The surface that this nanobody covered on holo-[acyl-carrier-protein] synthase from Pseudomonadota was made up of β-strands flanked by helices and loops, with charged and nonpolar side chains intermingled. All structures and binding effects described here were computed rather than measured.

The target sequence was: MIYGIGVDIVEIARIKRAYERWGRRFAEKILGPTELEHFAVTRTPVRFLAMRFAAKEAVSKAFGTGFKQGVSPRQIEVRHNTAGKPALTFLGSVSEIAEHENIAASYLSMADEREYAIAYVVLEQLVVPS

The starting nanobody sequence was: QVQLVETGGGLVQAGGSLRLSCVASGGTFSNYNMGWFRQAPGKERDFVAGINDYGNYTYYQDSVKGRFTISRDNAKNTVYLQMNSLKPEDTAVYYCKATPAFKSNGELRERVWGRGTLVTVSS

Folding the sequences together gives this model.
């Protein structure tokens, strides 16, 4: 059963301006620890940030809480699964929320163009008979 | 399917220390985020500490920050909970939990609990 869906579109220039102003400190507010390791070696840091910003905003919308009820962008990592596809892993209090809500699966799709990054997230819940 | 066995529980005086171990078998341990939970008598099971599959992210309940340390050794398929400065309110059955690191499309893996180990902190 679908628990929630979220979509977010991000202007890449907005991310570029934030990164130019705040540098690594901006990335550290968005990226989890594994993502920071990958960020350190990326050839396209602004796109890397924009794609993950959009993905994490989409996750927060799919949960329906935003980042103010224990959902933090650093606790949502975009990594690649064994098939090489983008995938989500949840950490800390976001992992606890996902377990409490019986989130069985997450689905992530991302796209970017010259000016925009977009992410789309679906969260699937196991329905347990009561 | 991974199986979890906790050890290291027991009776300890307030202010003392214990180290809990959770050994995993029957799966690929490095594919799991690991956590410790506890259940005091008459209470619901509460989160204590968590560590991601790579071991580079740890997270703690506020009441145990600075006193408890979670760690993992993927070569030994083991997660640890070092508990220092123990208080009587830390008395509980402690459970180890394995959660798949990825909830990817069509790869639904079950979360797994250990059987628990009792920690009693006397005043």
């Amino acid at each position: 059963m679908i628990y929630g869906i979220g979509v977010d579109i991000v202007e890449i220039a907005r991310i570029k301006r934030a990164y130019e102003r705040w540098g690594r400190r901006f990335a550290e507010k968005i990226l989890g620890p594994t993502e920071l390791e990958h960020f350190a070696v990326t050839r396209t840091p602004v796109r890397f940030l924009a794609m993950r910003f959009a993905a994490k905003e989409a996750v927060s919308k799919a949960f329906g809480t935003g980042f103010k009820q224990g959902v933090s962008p650093r606790q949502i990592e975009v990594r690649h699964n064994t098939a090489g596809k983008p995938a989500l892993t949840f950490l800390g209090s976001v992992s606890e929320i996902a377990e409490h809500e019986n989130i069985a699966a997450s689905y992530l799709s991302m796209a970017d163009e010259r000016e925009y990054a977009i992410a789309y997230v679906v969260l699937e819940q196991l329905v347990v008979p009561s | 399917q991974v199986q979890l066995v906790e050890t290291g529980g027991g009776l300890v005086q307030a202010g003392g220390s214990l180290r809990l171990s959770c050994v995993a078998s029957g799966g690929t341990f490095s594919n799991y985020n690991m956590g410790w939970f506890r259940q005091a008598p008459g209470k619901e099971r509460d989160f204590v500490a968590g560590i991601n599959d790579y071991g580079n992210y740890t997270y703690y309940q506020d009441s145990v920050k600075g006193r408890f340390t979670i760690s993992r050794d993927n070569a030994k398929n083991t997660v640890y909970l070092q508990m220092n400065s123990l208080k009587p309110e830390d008395t509980a059955v402690y459970y180890c939990k394995a959660t798949p690191a990825f909830k990817s499309n069509g790869e639904l893996r079950e979360r797994v609990w250990g059987r628990g180990t009792l920690v009693t902190v006397s005043s």

Residues were numbered sequentially along each chain, without an antibody scheme. At the start, the binder's CDR2 laid tyrosines against target Pro33, Thr34, Leu91 and Gly92, while CDR3 met the strands and target Glu99. Each design was made from the template, meaning the best design so far.

N52Q in the binder was expected to lower affinity for the target. Asn52, in CDR2, had only grazed target Thr34 and Leu91, and with glutamine the binder could not be placed reliably. Glutamine keeps the amide but adds a methylene, so the extra length may have been hard to accommodate. The starting design remained the template.

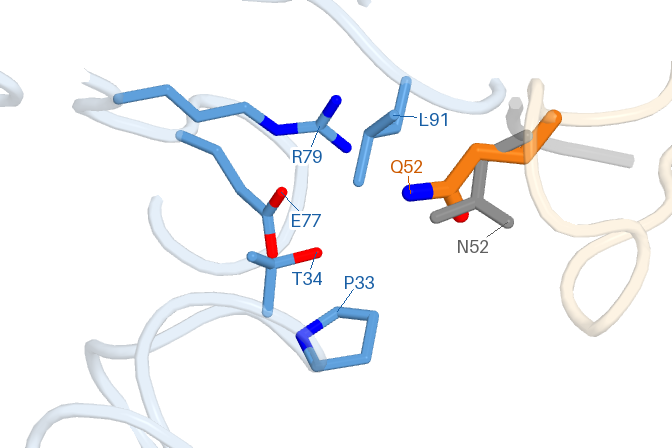
N52Q is shown with the old side chain in gray, the new one in orange, and target Pro33, Thr34, Glu77, Arg79 and Leu91 in blue. Dashes in these pictures mark polar contacts in a single prediction; a bond that most other predictions lack is treated as absent in the text.

The binder bearing L108R was predicted to stick to the target better than the template. Leu108, in CDR3, had no lasting contact, whereas arginine formed a salt bridge with target Glu124. Binder Asn105, Gly106 and Arg109 also gained hydrogen bonds to the backbone of target Leu108, Ser106 and Ala104, respectively. These gains seemingly outweighed contacts lost at target Thr34, Arg79 and Thr89, and L108R was carried forward.

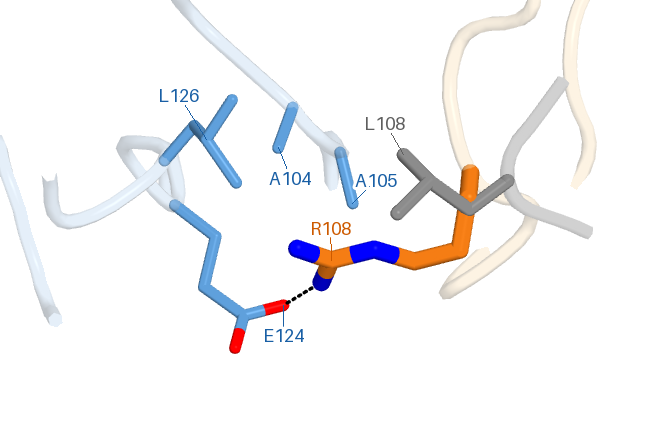
L108R is shown with target Ala104, Ala105, Glu124 and Leu126.

Next came P100R, which gave a tighter binder than the template in the prediction. Neither proline nor arginine at this CDR3 position held a steady contact with the target, so the contacts did not explain the gain. Replacing proline frees the backbone, which may have helped the loop settle. The edit joined the template.

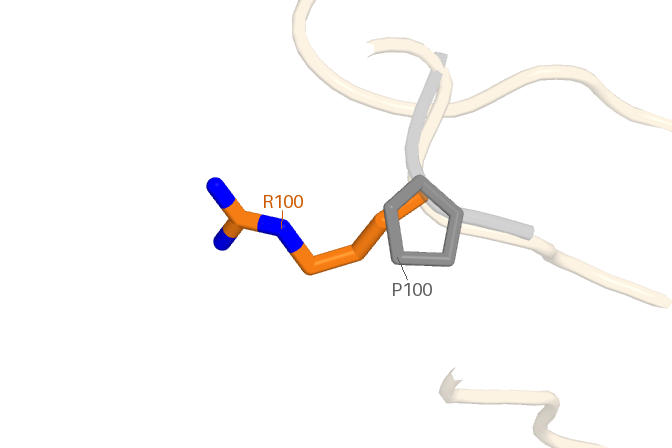
P100R is shown with no target residue near enough to draw.

With F102R in place, the modelled binder fell far short of the template. Phe102, in CDR3, had rested against target Arg79, His80, Asn81 and Ala87, and the variant had no dependable binding position. Arginine probably gave up nonpolar packing while bringing a positive charge close to target Arg79. The edit was dropped.

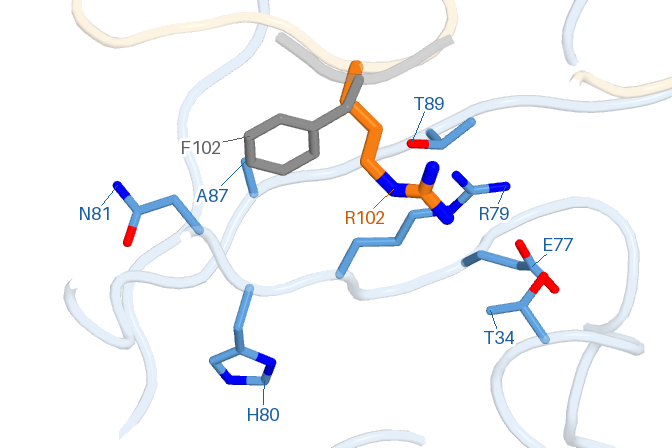
F102R is laid onto the earlier design's pose, beside target Arg79, His80, Asn81 and Ala87.

With K103M applied, predicted binding was essentially maintained. Lys103 in CDR3, originally paired with target Glu99, by now only brushed target Ala87 and Leu88. Methionine made a main-chain hydrogen bond with that leucine, and binder Arg109 gained contacts with target Ser95 and Ala98. The lysine's charge seemed dispensable, but the added contacts brought no clear benefit, so the template was unchanged.

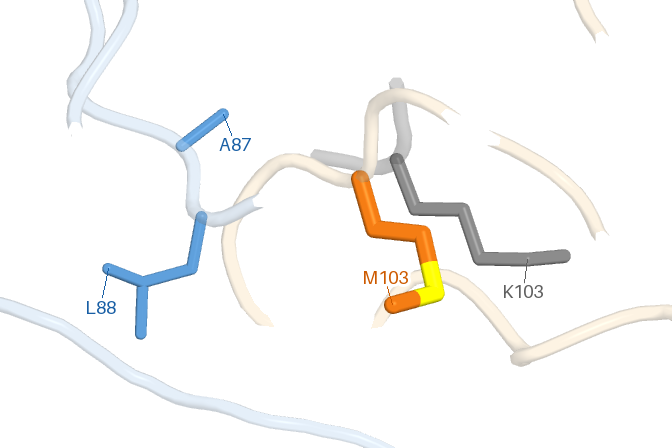
K103M is shown next to target Ala87 and Leu88.

N105Q was expected to weaken affinity for the target. Asn105, in CDR3, lay against target Tyr107 and hydrogen-bonded to the backbone of target Leu108. Glutamine kept both contacts, added packing against that leucine and bonded to the backbone of target Pro86. The contacts alone did not account for the loss, though a longer, more flexible side chain can cost more to hold still. Asparagine stayed.

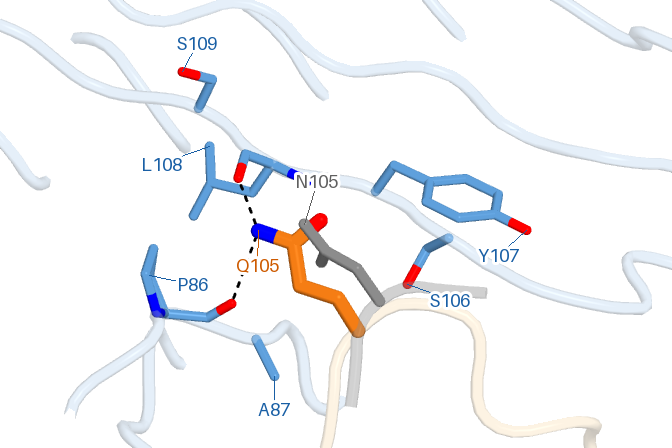
N105Q is shown among target Pro86, Tyr107, Leu108 and their neighbors.

The binder bearing G106H was computed to hold the target far worse than the template. Gly106, in CDR3, had shared a backbone hydrogen bond with target Ser106, and with histidine no trustworthy arrangement of the complex emerged. Glycine allows close approach and unusual backbone angles, either of which a bulky ring could have prevented. The edit was discarded.

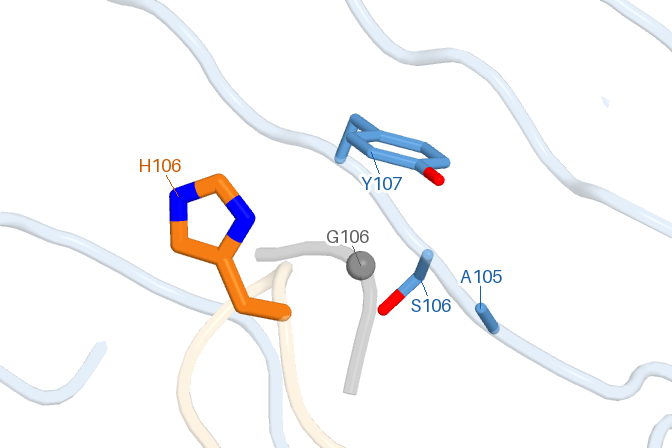
G106H is overlaid on the earlier design's pose, with target Ala105, Ser106 and Tyr107.

The next design carried K97F and was predicted to bind more tightly than the template. Lys97, at the base of CDR3, gave up its salt bridge with target Glu99, and phenylalanine made no persistent target contact. However, binder Arg111 gained a hydrogen bond to target Ser95 and a salt bridge with target Glu96. The benefit was plausibly indirect, with the ring changing how the loop sat against this acidic helix. K97F was kept.

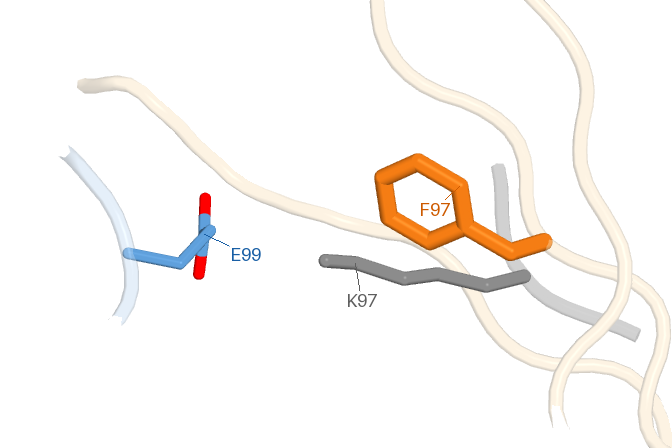
K97F is shown with target Glu99.

With D53G in place, the binder was predicted to underperform the template by a wide margin. Asp53, in CDR2, had formed a salt bridge with target Arg79, and without it the binder's placement became uncertain. Glycine removed the negative charge and may also have loosened the loop. Aspartate was retained.

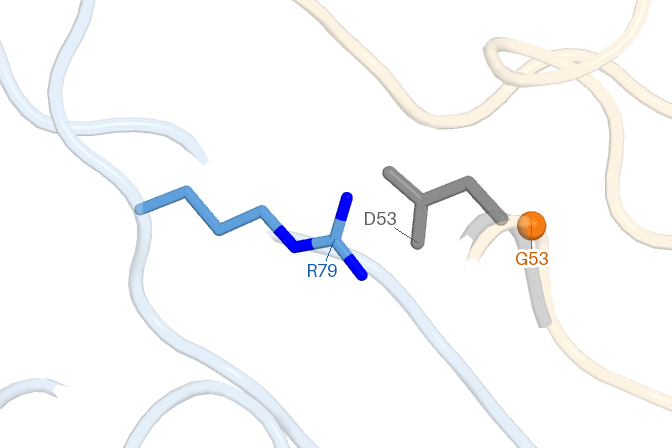
D53G is shown beside target Arg79.

With R108F applied, computed binding was sharply reduced. In this template, binder Arg108 only skimmed target Ala104 and Leu126. Phenylalanine packed against that leucine, but binder Arg111 lost its bonds to target Ser95 and Glu96. A local hydrophobic gain apparently came at the expense of polar contacts elsewhere in CDR3, and the edit was rejected.

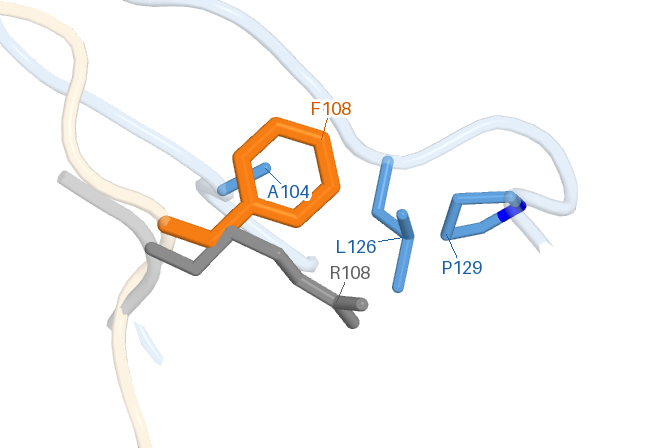
R108F is shown with target Ala104, Leu126 and Pro129.

F102I in the binder was expected to raise affinity for the target. Isoleucine still leaned on target Arg79 and Asn81, though no longer on His80 or Ala87. Alongside it, binder Lys103 gained a backbone hydrogen bond with target Leu88, and binder Ser104 bonded to target Asn81. Unlike the arginine tried earlier, isoleucine kept the position nonpolar, and its smaller size may have let the loop draw closer. This design became the template.

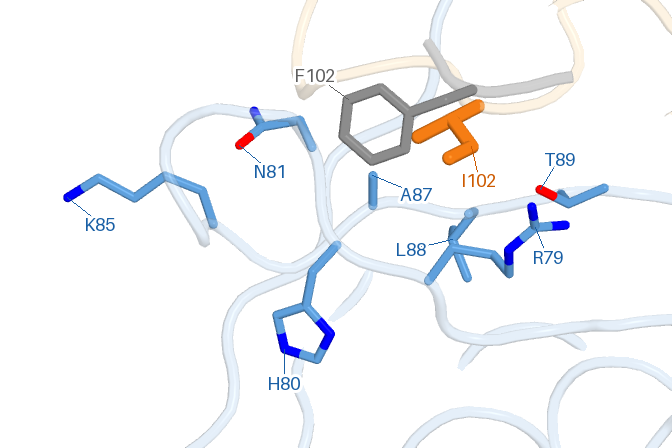
F102I is shown among target Arg79, His80, Asn81, Ala87 and Leu88.

The binder bearing R109S was predicted to stick about as well as the template. Arg109, in CDR3, had made a salt bridge with target Glu99, plus packing and hydrogen bonds with target Ile103 and Ala104. Serine kept only a light touch on that alanine, while binder framework residue Phe37 gained contact with target Glu96. That may have compensated, or the arginine may have contributed less than its contacts suggested. The edit was not adopted.

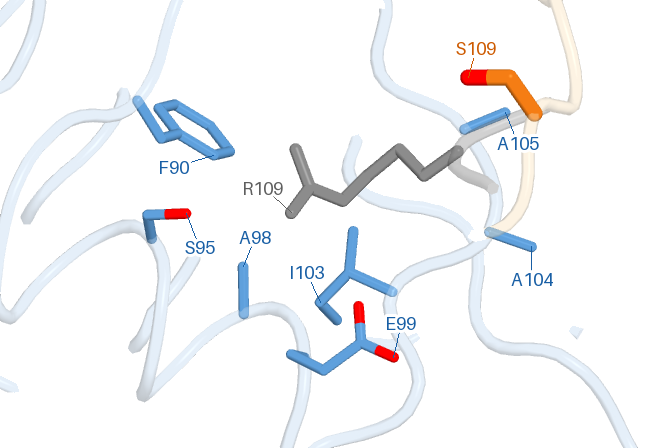
R109S is shown near target Glu99, Ile103, Ala104 and surrounding residues.

E107G was evaluated next, and the modelled binder was far looser than the template. Glutamate and glycine at this CDR3 position both scarcely reached target Ala104 and Ala105. Elsewhere, binder Tyr57 lost its hydrogen bond to target Gln75 and binder Arg111 its salt bridge with target Glu96, although binder Asn33 gained a bond to target Thr89. Such scattered changes suggested that glutamate helped maintain the loop's shape, and it stayed in the template.

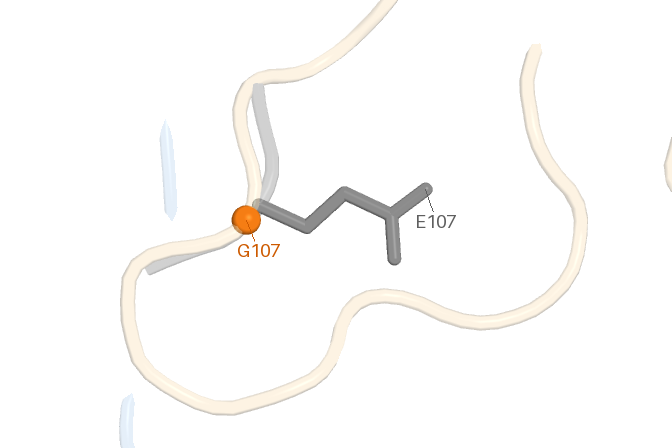
E107G is shown without target residues, none being close enough to draw.

With Y54N in place, the binder appeared to roughly match the template in predicted affinity. Tyr54, in CDR2, had lain against target Thr34 and Glu37, whereas asparagine hydrogen-bonded to the threonine. Binder Phe37 gained contact with target Glu96, and binder Lys103 lost its backbone bond with target Leu88. The exchanges seemed to cancel, and tyrosine remained.

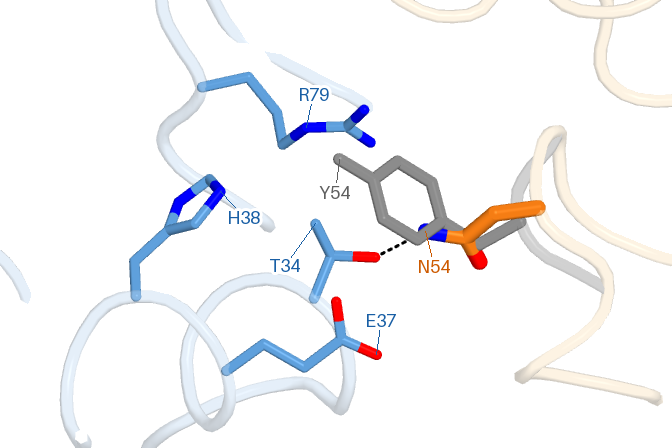
Y54N is shown with target Thr34, Glu37, His38 and Arg79.

With D53E applied, binding was predicted to stay about level. Glutamate preserved the salt bridge with target Arg79, and binder Tyr59 gained a hydrogen bond to target Ser93. Set beside D53G, this suggested that the negative charge mattered more than the exact side-chain length. The template kept aspartate.

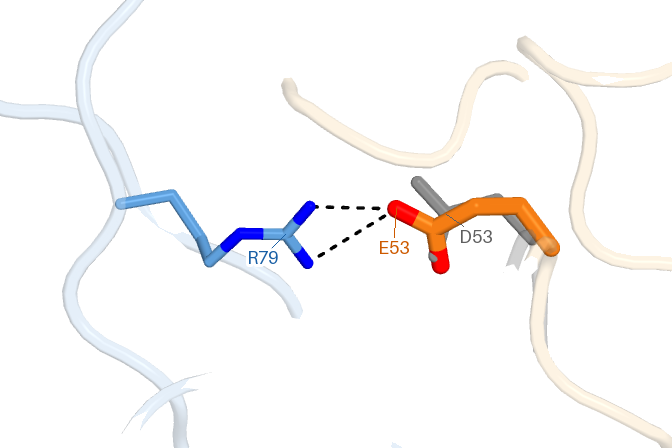
D53E is shown with target Arg79.

The best design overall carried K97F/P100R/F102I/L108R. It was predicted to bind far better than the starting nanobody, and its interface was modelled with confidence.

Its sequence was: QVQLVETGGGLVQAGGSLRLSCVASGGTFSNYNMGWFRQAPGKERDFVAGINDYGNYTYYQDSVKGRFTISRDNAKNTVYLQMNSLKPEDTAVYYCFATRAIKSNGERRERVWGRGTLVTVSS

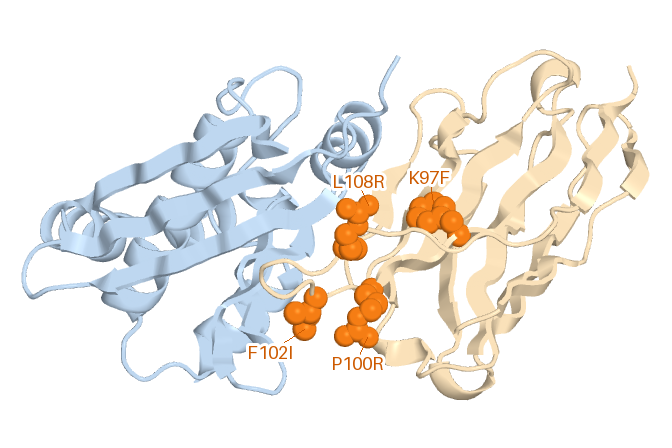
The whole final complex is shown with the target in pale blue, the binder in pale orange, and side chains that differ from the start as orange spheres.

Taken together, the predictions favored a binder whose CDR3 hydrogen-bonded to the backbone of the target's strands at Leu88, Ala104, Ser106 and Leu108. On the binder, this went with a compact nonpolar residue at 102, asparagine over glutamine at 105, and glycine at 106. Binder Arg111 supplied a positive partner for target Glu96 and Glu99. In CDR2, the predictions favored an acid of either length at 53, facing target Arg79, while binder Tyr57 and Tyr59, never edited, covered the patch around target Gly92.

The predictions also favored binder Phe97, Arg100, Glu107 and Arg108, which had little direct contact in the end and may have acted through loop shape. Binder positions 54, 103 and 109 each tolerated the substitution tried. The changes to avoid were a positive charge at 102, bulk at 106, glycine at 53 or 107, phenylalanine at 108, and longer amides at 52 or 105.